# Editing a minibinder against a Streptomyces peptidoglycan binding-like protein

The target was a peptidoglycan binding-like domain-containing protein from Streptomyces, possibly a single domain of it, and the binder was a 65-residue minibinder.

Target sequence: MWGKFCRVAVAALLLTAATESAYAAEAGPAAALPRCSQAKSYHQATVPASPFGVDCLLTVGSQGPGVVALQRSLRRCYGSTIADDGIFGRRTQDALRYAQRQAGTEPDGVYGPNTRRAIKHHPDQWHIRCKRVP

Starting binder: MLDEFLDILYDERRGNAPSMTEGEFLAWARYEYREALREMGLDSDDEISAEAEAAFVALYRRLTA

Co-folded model of the target and the binder:
């Protein structure tokens, strides 16, 4: 019984990747967004991204270029003094909560699509003002 | 470049008085200025000029007045 369900669950996982699901623990398509493992130019700003686009997550424990992009936005656009070391620790979480409060979104210290749309991001060129992105 | 950089930072930060001390603000401003220099292909490791240092102090005072 168990071994035969693995194949069906794997197939369902791939087919519904774009669907928001209330049953994220089910073996169906990934209801959770990928981690922001990269930085990408997006609407003249540098934002956290995954290989699949700008819908991705960062939280305490995340590392890499996506975290650097977030930290640089928090430094430049919100005056944070945190390091931009690519390590999402407590100081980065606190700085993100501040930015979320200033932007009028839930200050949960988690970077996701709602936070991407709400906060201002570091521009690709220093001449451009910090800006929101879709 | 320095004048345009200061204008951008003032415009972005006005109305949001920094909670930083002057020393913290100067360290922050130096870092952001070096990032802008590096973006332009200029030597960001060079000592920041006395003119730029004084301008950062003046910017802090404008923002906290």
């Amino acid at each position: 019984m168990w071994g035969k369900f693995c194949r069906v669950a794997v197939a369902a996982l791939l087919l519904t990747a774009a669907t928001e699901s209330a049953y994220a623990a089910e073996a169906g398509p990934a209801a959770a967004l990928p981690r922001c493992s990269q930085a990408k130019s997006y609407h003249q700003a540098t934002v956290p991204a995954s290989p699949f686009g700008v819908d991705c997550l960062l939280t305490v424990g995340s590392q890499g270029p996506g975290v650097v992009a977030l930290q640089r936005s928090l430094r430049r656009c919100y005056g944070s003094t945190i390091a931009d070391d690519g390590i999402f620790g407590r100081r980065t979480q606190d700085a993100l909560r501040y930015a979320q409060r200033q932007a009028g979104t839930e200050p949960d210290g988690v970077y996701g699509p709602n936070t991407r749309r709400a906060i201002k991001h570091h521009p690709d060129q220093w001449h451009i003002r910090c800006k929101r992105v879709p | 470049m320095l004048d345009e950089f200061l204008d951008i930072l003032y415009d972005e930060r006005r109305g949001n008085a920094p909670s930083m001390t002057e020393g913290e603000f100067l360290a922050w401003a130096r870092y952001e200025y070096r990032e802008a220099l590096r973006e332009m292909g200029l030597d960001s490791d060079d000592e920041i000029s006395a003119e730029a240092e004084a301008a950062f102090v003046a910017l802090y005072r404008r923002l906290t007045a």

The site on the target combined a helix end (Arg75 to Tyr78), the following loop (Gly79 to Asp84), the helical residue Tyr98 and a second loop (His122 to Cys130). The binder faced it mainly with helices 1 and 2. All structures and binding changes described here were computed, and none was measured in the lab.

## 1. Arg13→Gln + Trp28→Ser

In the starting binder, Arg13 of helix 1 only grazed target Cys77, Tyr78 and Gly79. Trp28 of helix 2 hydrogen-bonded to the backbone of target Arg75 and rested on Gly79. With both edits, the binder was predicted to outperform the start by a wide margin, and it became the running best.

Gln13 hydrogen-bonded to the backbone of target Arg76 and Gly79, while Ser28 made little contact. Binder Asn16 gained contacts with target Cys77 and Tyr78, and binder Glu12 packed on target Arg76, although binder Glu32 lost its salt bridge to target Arg75. A neutral amide and less bulk may have let helix 1 settle against the target, but neither edit was tested alone.

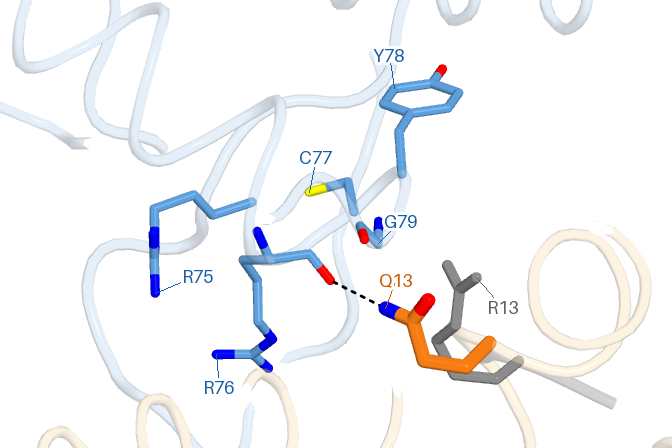
Arg13→Gln beside target Arg75 to Gly79, with the old side chain in gray, the new one in orange and target residues in blue. The close-ups each come from a single predicted structure, whose polar contacts are dashed; a bond that most other predictions lack is treated as absent in the text.

## 2. Gly15→Arg

Gly15, in binder helix 1, only brushed target Tyr98. The sequence containing Arg15 was predicted to bind much more loosely than the running best, so glycine stayed.

The arginine hardly reached Tyr98 either, and the contacts did not explain the loss. Glycine allows backbone shapes that other residues resist, which may have mattered here.

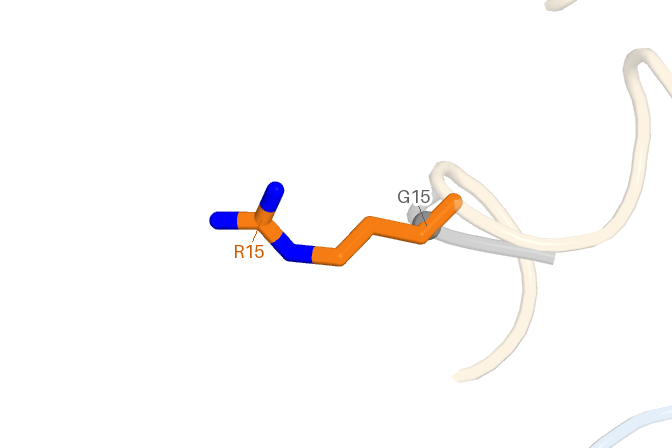
Gly15→Arg, with no target residue close enough to be drawn.

## 3. Asn16→Asp

Asn16, in binder helix 1, hydrogen-bonded to target Tyr98 and the Cys77 backbone, and lay against Tyr78 and Tyr98. The binder carrying Asp16 fell far short of the running best in predicted binding and was dropped.

It could not be placed reliably on the target. Aspartate has nearly the shape of asparagine, but its charged side chain cannot donate a hydrogen bond. The position probably needed a neutral donor.

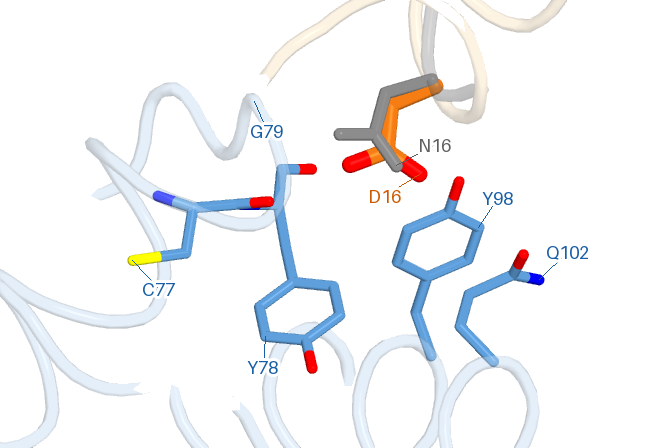
Asn16→Asp laid onto the earlier design's pose, near target Cys77, Tyr78 and Tyr98.

## 4. Glu39→Asn

Glu39, in binder helix 2, packed against target Gln125 and Trp126 and hydrogen-bonded to the Trp126 backbone. In the prediction, the Asn39 binder substantially underperformed the running best and was set aside.

Asn39 kept both Trp126 contacts and added a hydrogen bond to the backbone of target Asp124, but it no longer packed on Gln125. Among other shifts, binder Asn16 lost its bond to target Cys77. The new hydrogen bond apparently did not make up for glutamate's reach or charge.

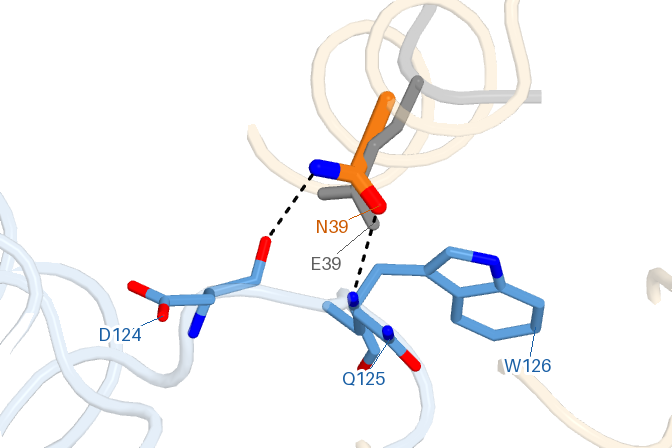
Glu39→Asn beside target Asp124, Gln125 and Trp126.

## 5. Asn16→Arg

This round returned to binder Asn16, with its bonds to target Cys77 and Tyr98. The sequence containing Arg16 was expected to bind far less tightly than the running best, and asparagine was retained.

Arg16 bonded to the backbone of target Tyr78 and lay on Tyr78 and Gly79, giving up Cys77 and Tyr98. Binder Met20 also lost contact with target Gly79. Together with round 3, this suggested that the position needed a side chain both short and neutral.

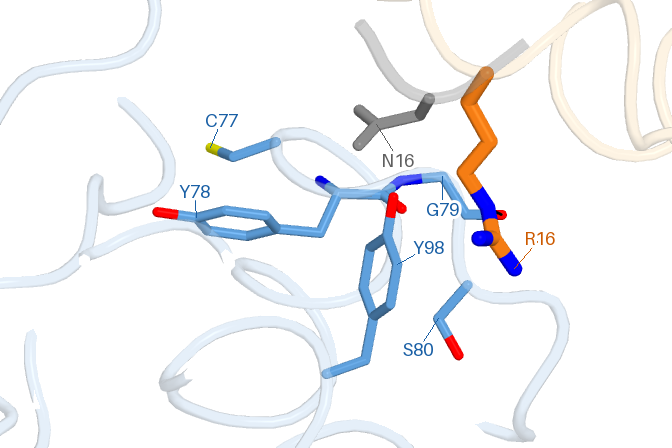
Asn16→Arg among target Cys77, Tyr78, Gly79 and Tyr98.

## 6. Gln13→Ile

Binder Gln13 hydrogen-bonded to the backbone of target Arg76 and Gly79. Carrying Ile13, the binder trailed the running best by a long way in modelled binding and was not kept.

No dependable pose emerged. Isoleucine's side chain cannot form hydrogen bonds, so it presumably left those backbone groups without a partner.

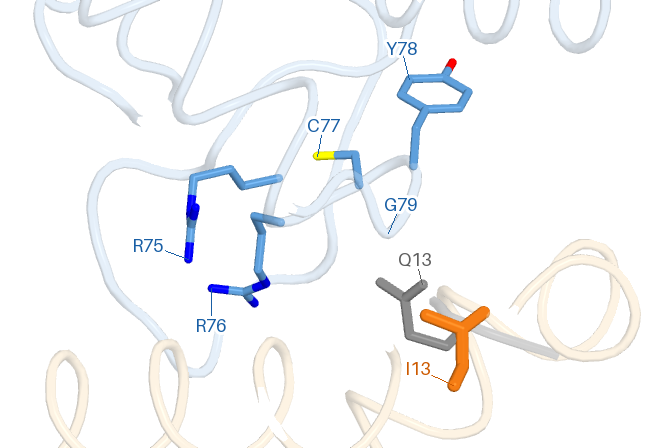
Gln13→Ile laid onto the earlier design's pose, beside target Arg75 to Gly79.

## 7. Ile8→Thr + Met20→Arg

Ile8, in binder helix 1, packed against target Trp126, His127 and Arg129. Met20, in a binder loop, rested on target Gly79. The double variant was predicted to underperform the running best heavily, and neither edit was kept.

Thr8 only grazed target Arg76 and Trp126. Arg20 bonded to the Gly79 backbone and lay against target Thr81, and binder Asp11, Ala17 and Pro18 also gained contacts. Lost hydrophobic packing at position 8 was a plausible cause, though the two effects could not be separated.

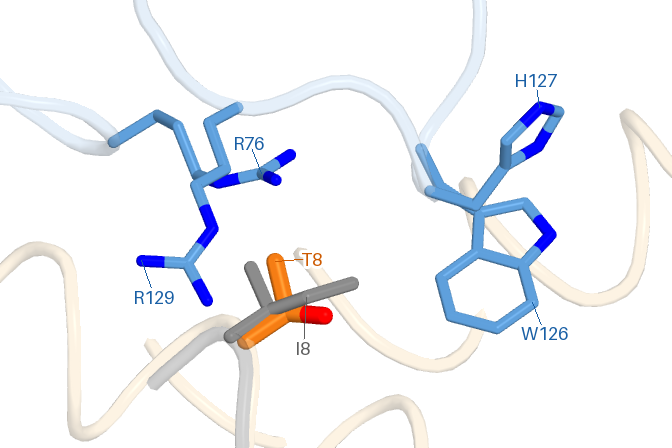
Ile8→Thr near target Arg76, Trp126, His127 and Arg129.

## 8. Glu32→Ala

Glu32, in binder helix 2, packed against target Arg76. The sequence containing Ala32 bound much more loosely than the running best in the prediction and was discarded.

Alanine scarcely reached Arg76. Binder Glu12 stopped packing on that arginine too, while binder Ser28 came to rest on target Gly79. Removing a negative charge near target Arg75 and Arg76 may have been costly, even without a direct salt bridge.

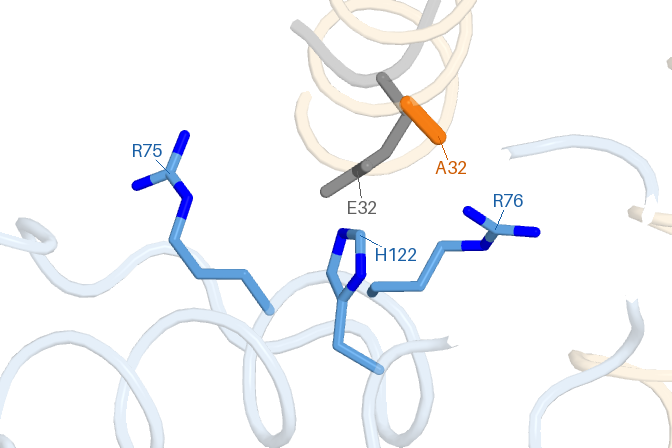
Glu32→Ala near target Arg75, Arg76 and His122.

## 9. Glu4→Asp

Glu4, early in binder helix 1, lay against target Trp126. The binder carrying Asp4 underperformed the running best in predicted binding, and glutamate stayed.

Asp4 kept the charge and still packed on Trp126, so the contacts offered no clear explanation. Aspartate's shorter side chain or weaker preference for helices might have contributed.

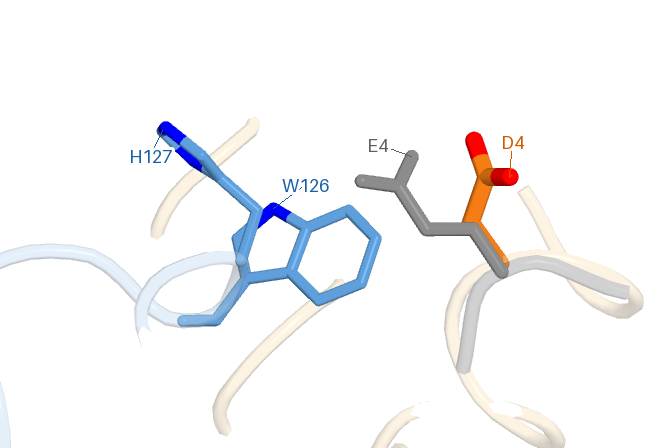
Glu4→Asp beside target Trp126 and His127.

## 10. Glu4→Gln + Ile8→Tyr

Binder Glu4 and Ile8 both touched target Trp126, with Ile8 also reaching His127 and Arg129. With the two edits, the binder was computed to fall well below the running best and was not carried forward.

Its position on the target was uncertain. Tyrosine may have been too bulky for the space isoleucine filled, or the charge at position 4 may have been missed.

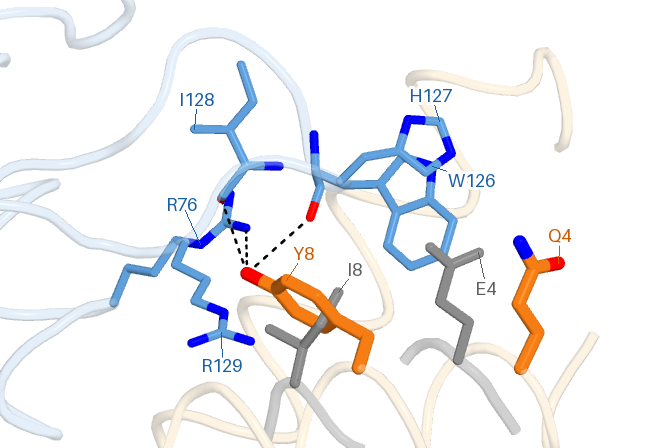
Glu4→Gln + Ile8→Tyr near target Arg76 and Trp126 to Arg129.

## 11. Phe5→Arg

Phe5, in binder helix 1, was one of the nonpolar side chains around target Trp126. The sequence containing Arg5 was predicted to bind much more weakly than the running best, so phenylalanine remained.

No reliable bound arrangement was found. Replacing an aromatic ring with a charged group probably disrupted the hydrophobic surface that received the tryptophan.

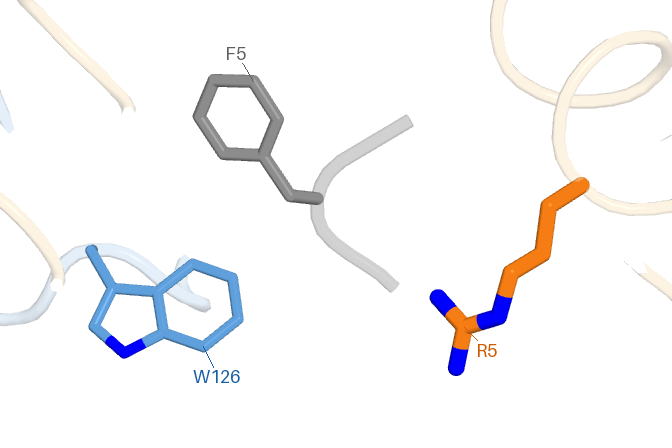
Phe5→Arg laid onto the earlier design's pose, next to target Trp126.

## 12. Glu4→His + Ser28→Gln

Binder Glu4 rested on target Trp126, while binder Ser28 only skimmed target Arg75 and Gly79. The binder carrying both edits lagged far behind the running best in expected binding and was dropped.

It had no trustworthy pose to interpret. Lost charge at position 4 or renewed bulk at position 28 could each have been responsible.

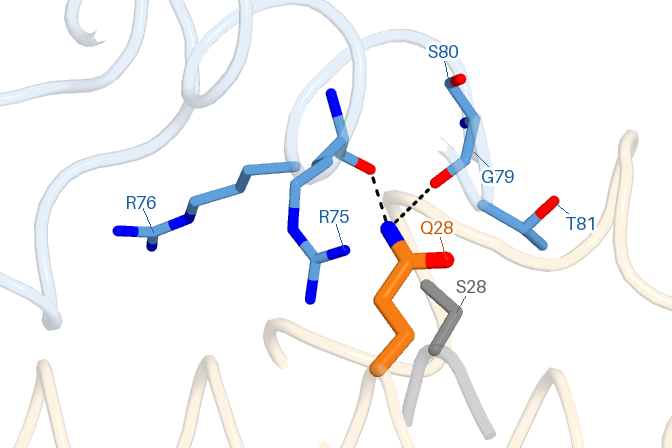
Ser28→Gln near target Arg75, Arg76 and Gly79 to Thr81.

## 13. Tyr31→Arg

Tyr31, in binder helix 2, packed against target Arg75 and hydrogen-bonded to target Asp84. The Arg31 binder was predicted to outperform the running best and took its place.

Arg31 still packed on Arg75, despite bringing two positive charges close together, and exchanged the Asp84 bond for one to the backbone of target Ser80. That backbone bond may have outweighed the repulsion, perhaps helped by nearby binder Glu35, which formed a salt bridge with target Arg75.

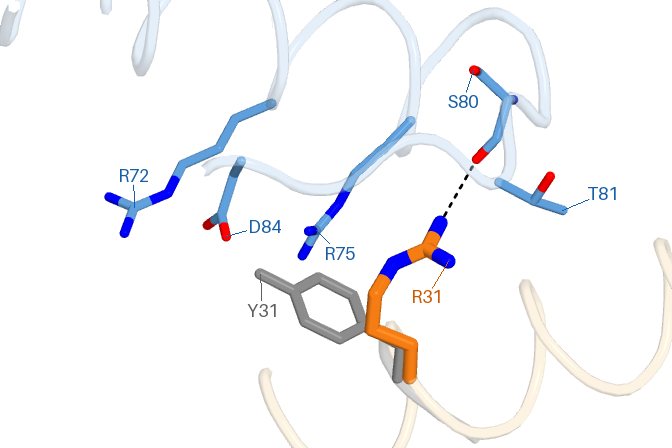
Tyr31→Arg near target Arg75, Ser80 and Asp84.

## 14. Glu32→Met

Binder Glu32 still lay against target Arg76. The sequence containing Met32 was modelled as binding much more loosely than the new running best and was not kept.

Methionine preserved the packing on Arg76, although binder Asn16 no longer packed on target Tyr98. Since alanine and methionine both fared poorly, glutamate's carboxylate probably mattered more than its length alone.

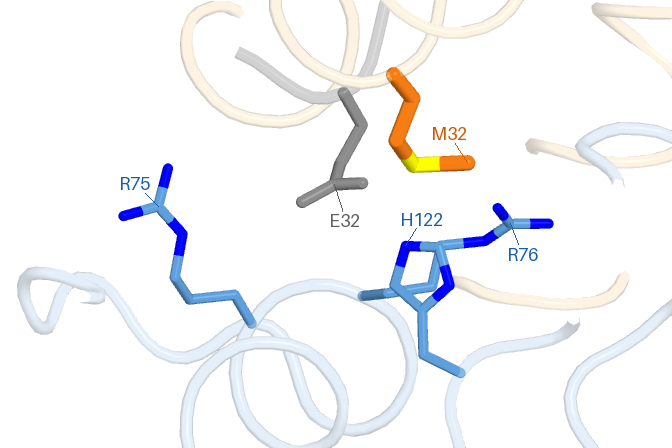
Glu32→Met near target Arg75, Arg76 and His122.

## 15. Met20→Ile

Met20, in the binder's loop, rested on target Gly79. The binder carrying Ile20 greatly underperformed the running best in predicted binding, and methionine stayed.

The variant could not be positioned with confidence. Both residues are hydrophobic, so shape was the likelier issue: isoleucine branches close to the backbone and may not have lain against the glycine as flexible methionine did.

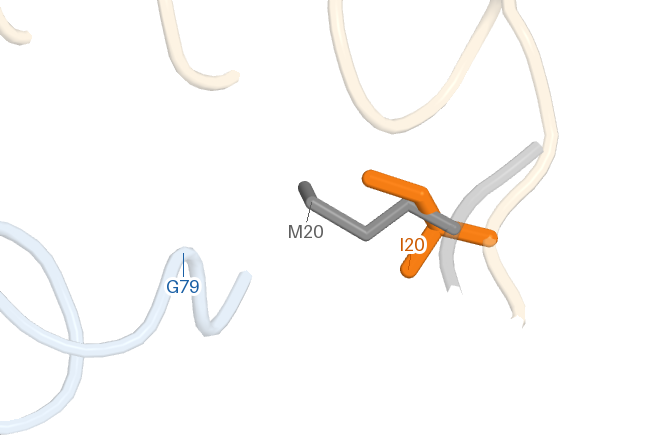
Met20→Ile laid onto the earlier design's pose, next to target Gly79.

## 16. Glu39→Ile

Binder Glu39 touched target Gln125 and Trp126 and bonded to the latter's backbone. With Ile39, the binder came out far below the running best in computed binding and was set aside.

Isoleucine kept only the packing on Trp126, although binder Glu32 regained its salt bridge to target Arg75. Like asparagine in round 4, isoleucine lacked both the charge and the Gln125 contact, which suggested that a long acidic side chain suited this loop.

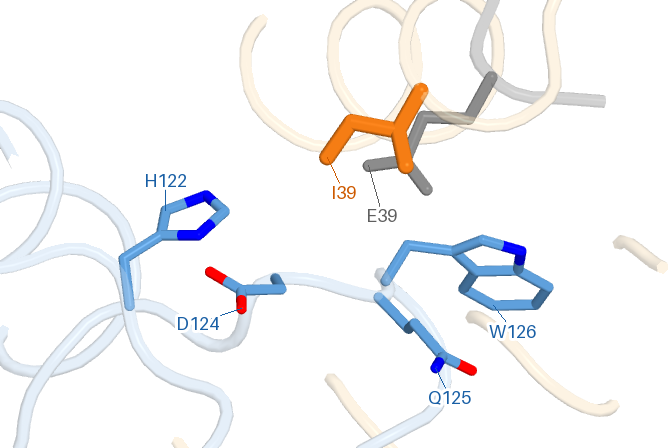
Glu39→Ile near target His122 and Asp124 to Trp126.

## 17. Glu12→Arg + Glu35→Met

Glu12, in binder helix 1, formed a salt bridge with target Arg76, bonded to the backbone of target Cys130 and packed on both. Glu35, in helix 2, paired with target Arg75 while sitting close to the like charge of target Asp84. The sequence containing both edits was predicted to bind far more loosely than the running best and was discarded.

No reliable pose was obtained. The edits removed the acidic side of two salt bridges and added a positive charge facing arginines, a likely cause, though neither edit was isolated.

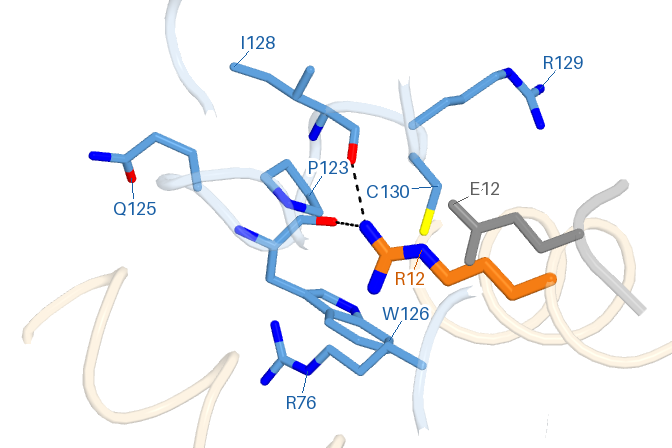
Glu12→Arg near target Arg76, Trp126, Arg129 and Cys130.

## What the predictions favored

The overall best design came from round 13 and carried Arg13→Gln + Trp28→Ser + Tyr31→Arg. Its modelled interface was confident, and its predicted binding was far better than that of the start.

Final binder: MLDEFLDILYDEQRGNAPSMTEGEFLASARREYREALREMGLDSDDEISAEAEAAFVALYRRLTA

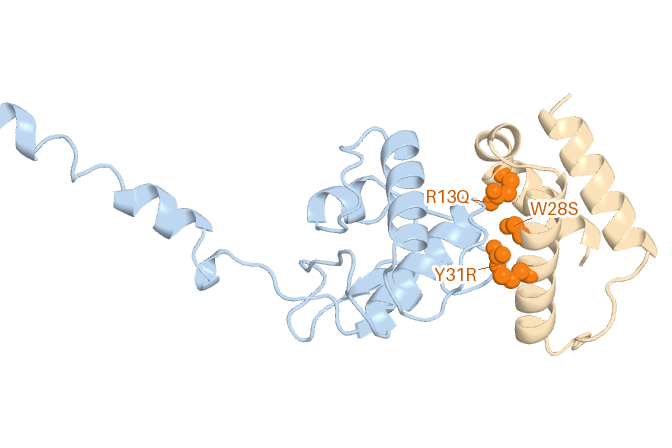
The whole final complex, with the target in pale blue, the binder in pale orange and the side chains that differ from the start as orange spheres.

Around target Trp126, the predictions favored a largely hydrophobic cradle of binder Met1, Phe5, Ile8, Ala36 and Met40, flanked by full-length glutamates at positions 4 and 39. Along the target backbone from Arg76 to Ser80, they favored hydrogen-bonding side chains: neutral amides at binder positions 13 and 16, and arginine at 31. Flexible Met20 covered target Gly79, and Gly15 was better left alone. Serine at 28 belonged to the best design but was never tested by itself.

Target Arg75, Arg76 and Arg129 were matched by acidic binder residues, with salt bridges from Glu35, Glu12 and Asp11 respectively, and Glu32 close by. The predictions argued against removing acidic side chains from this interface, putting a charge at position 5 or 16, or substituting isoleucine at 13, 20 or 39.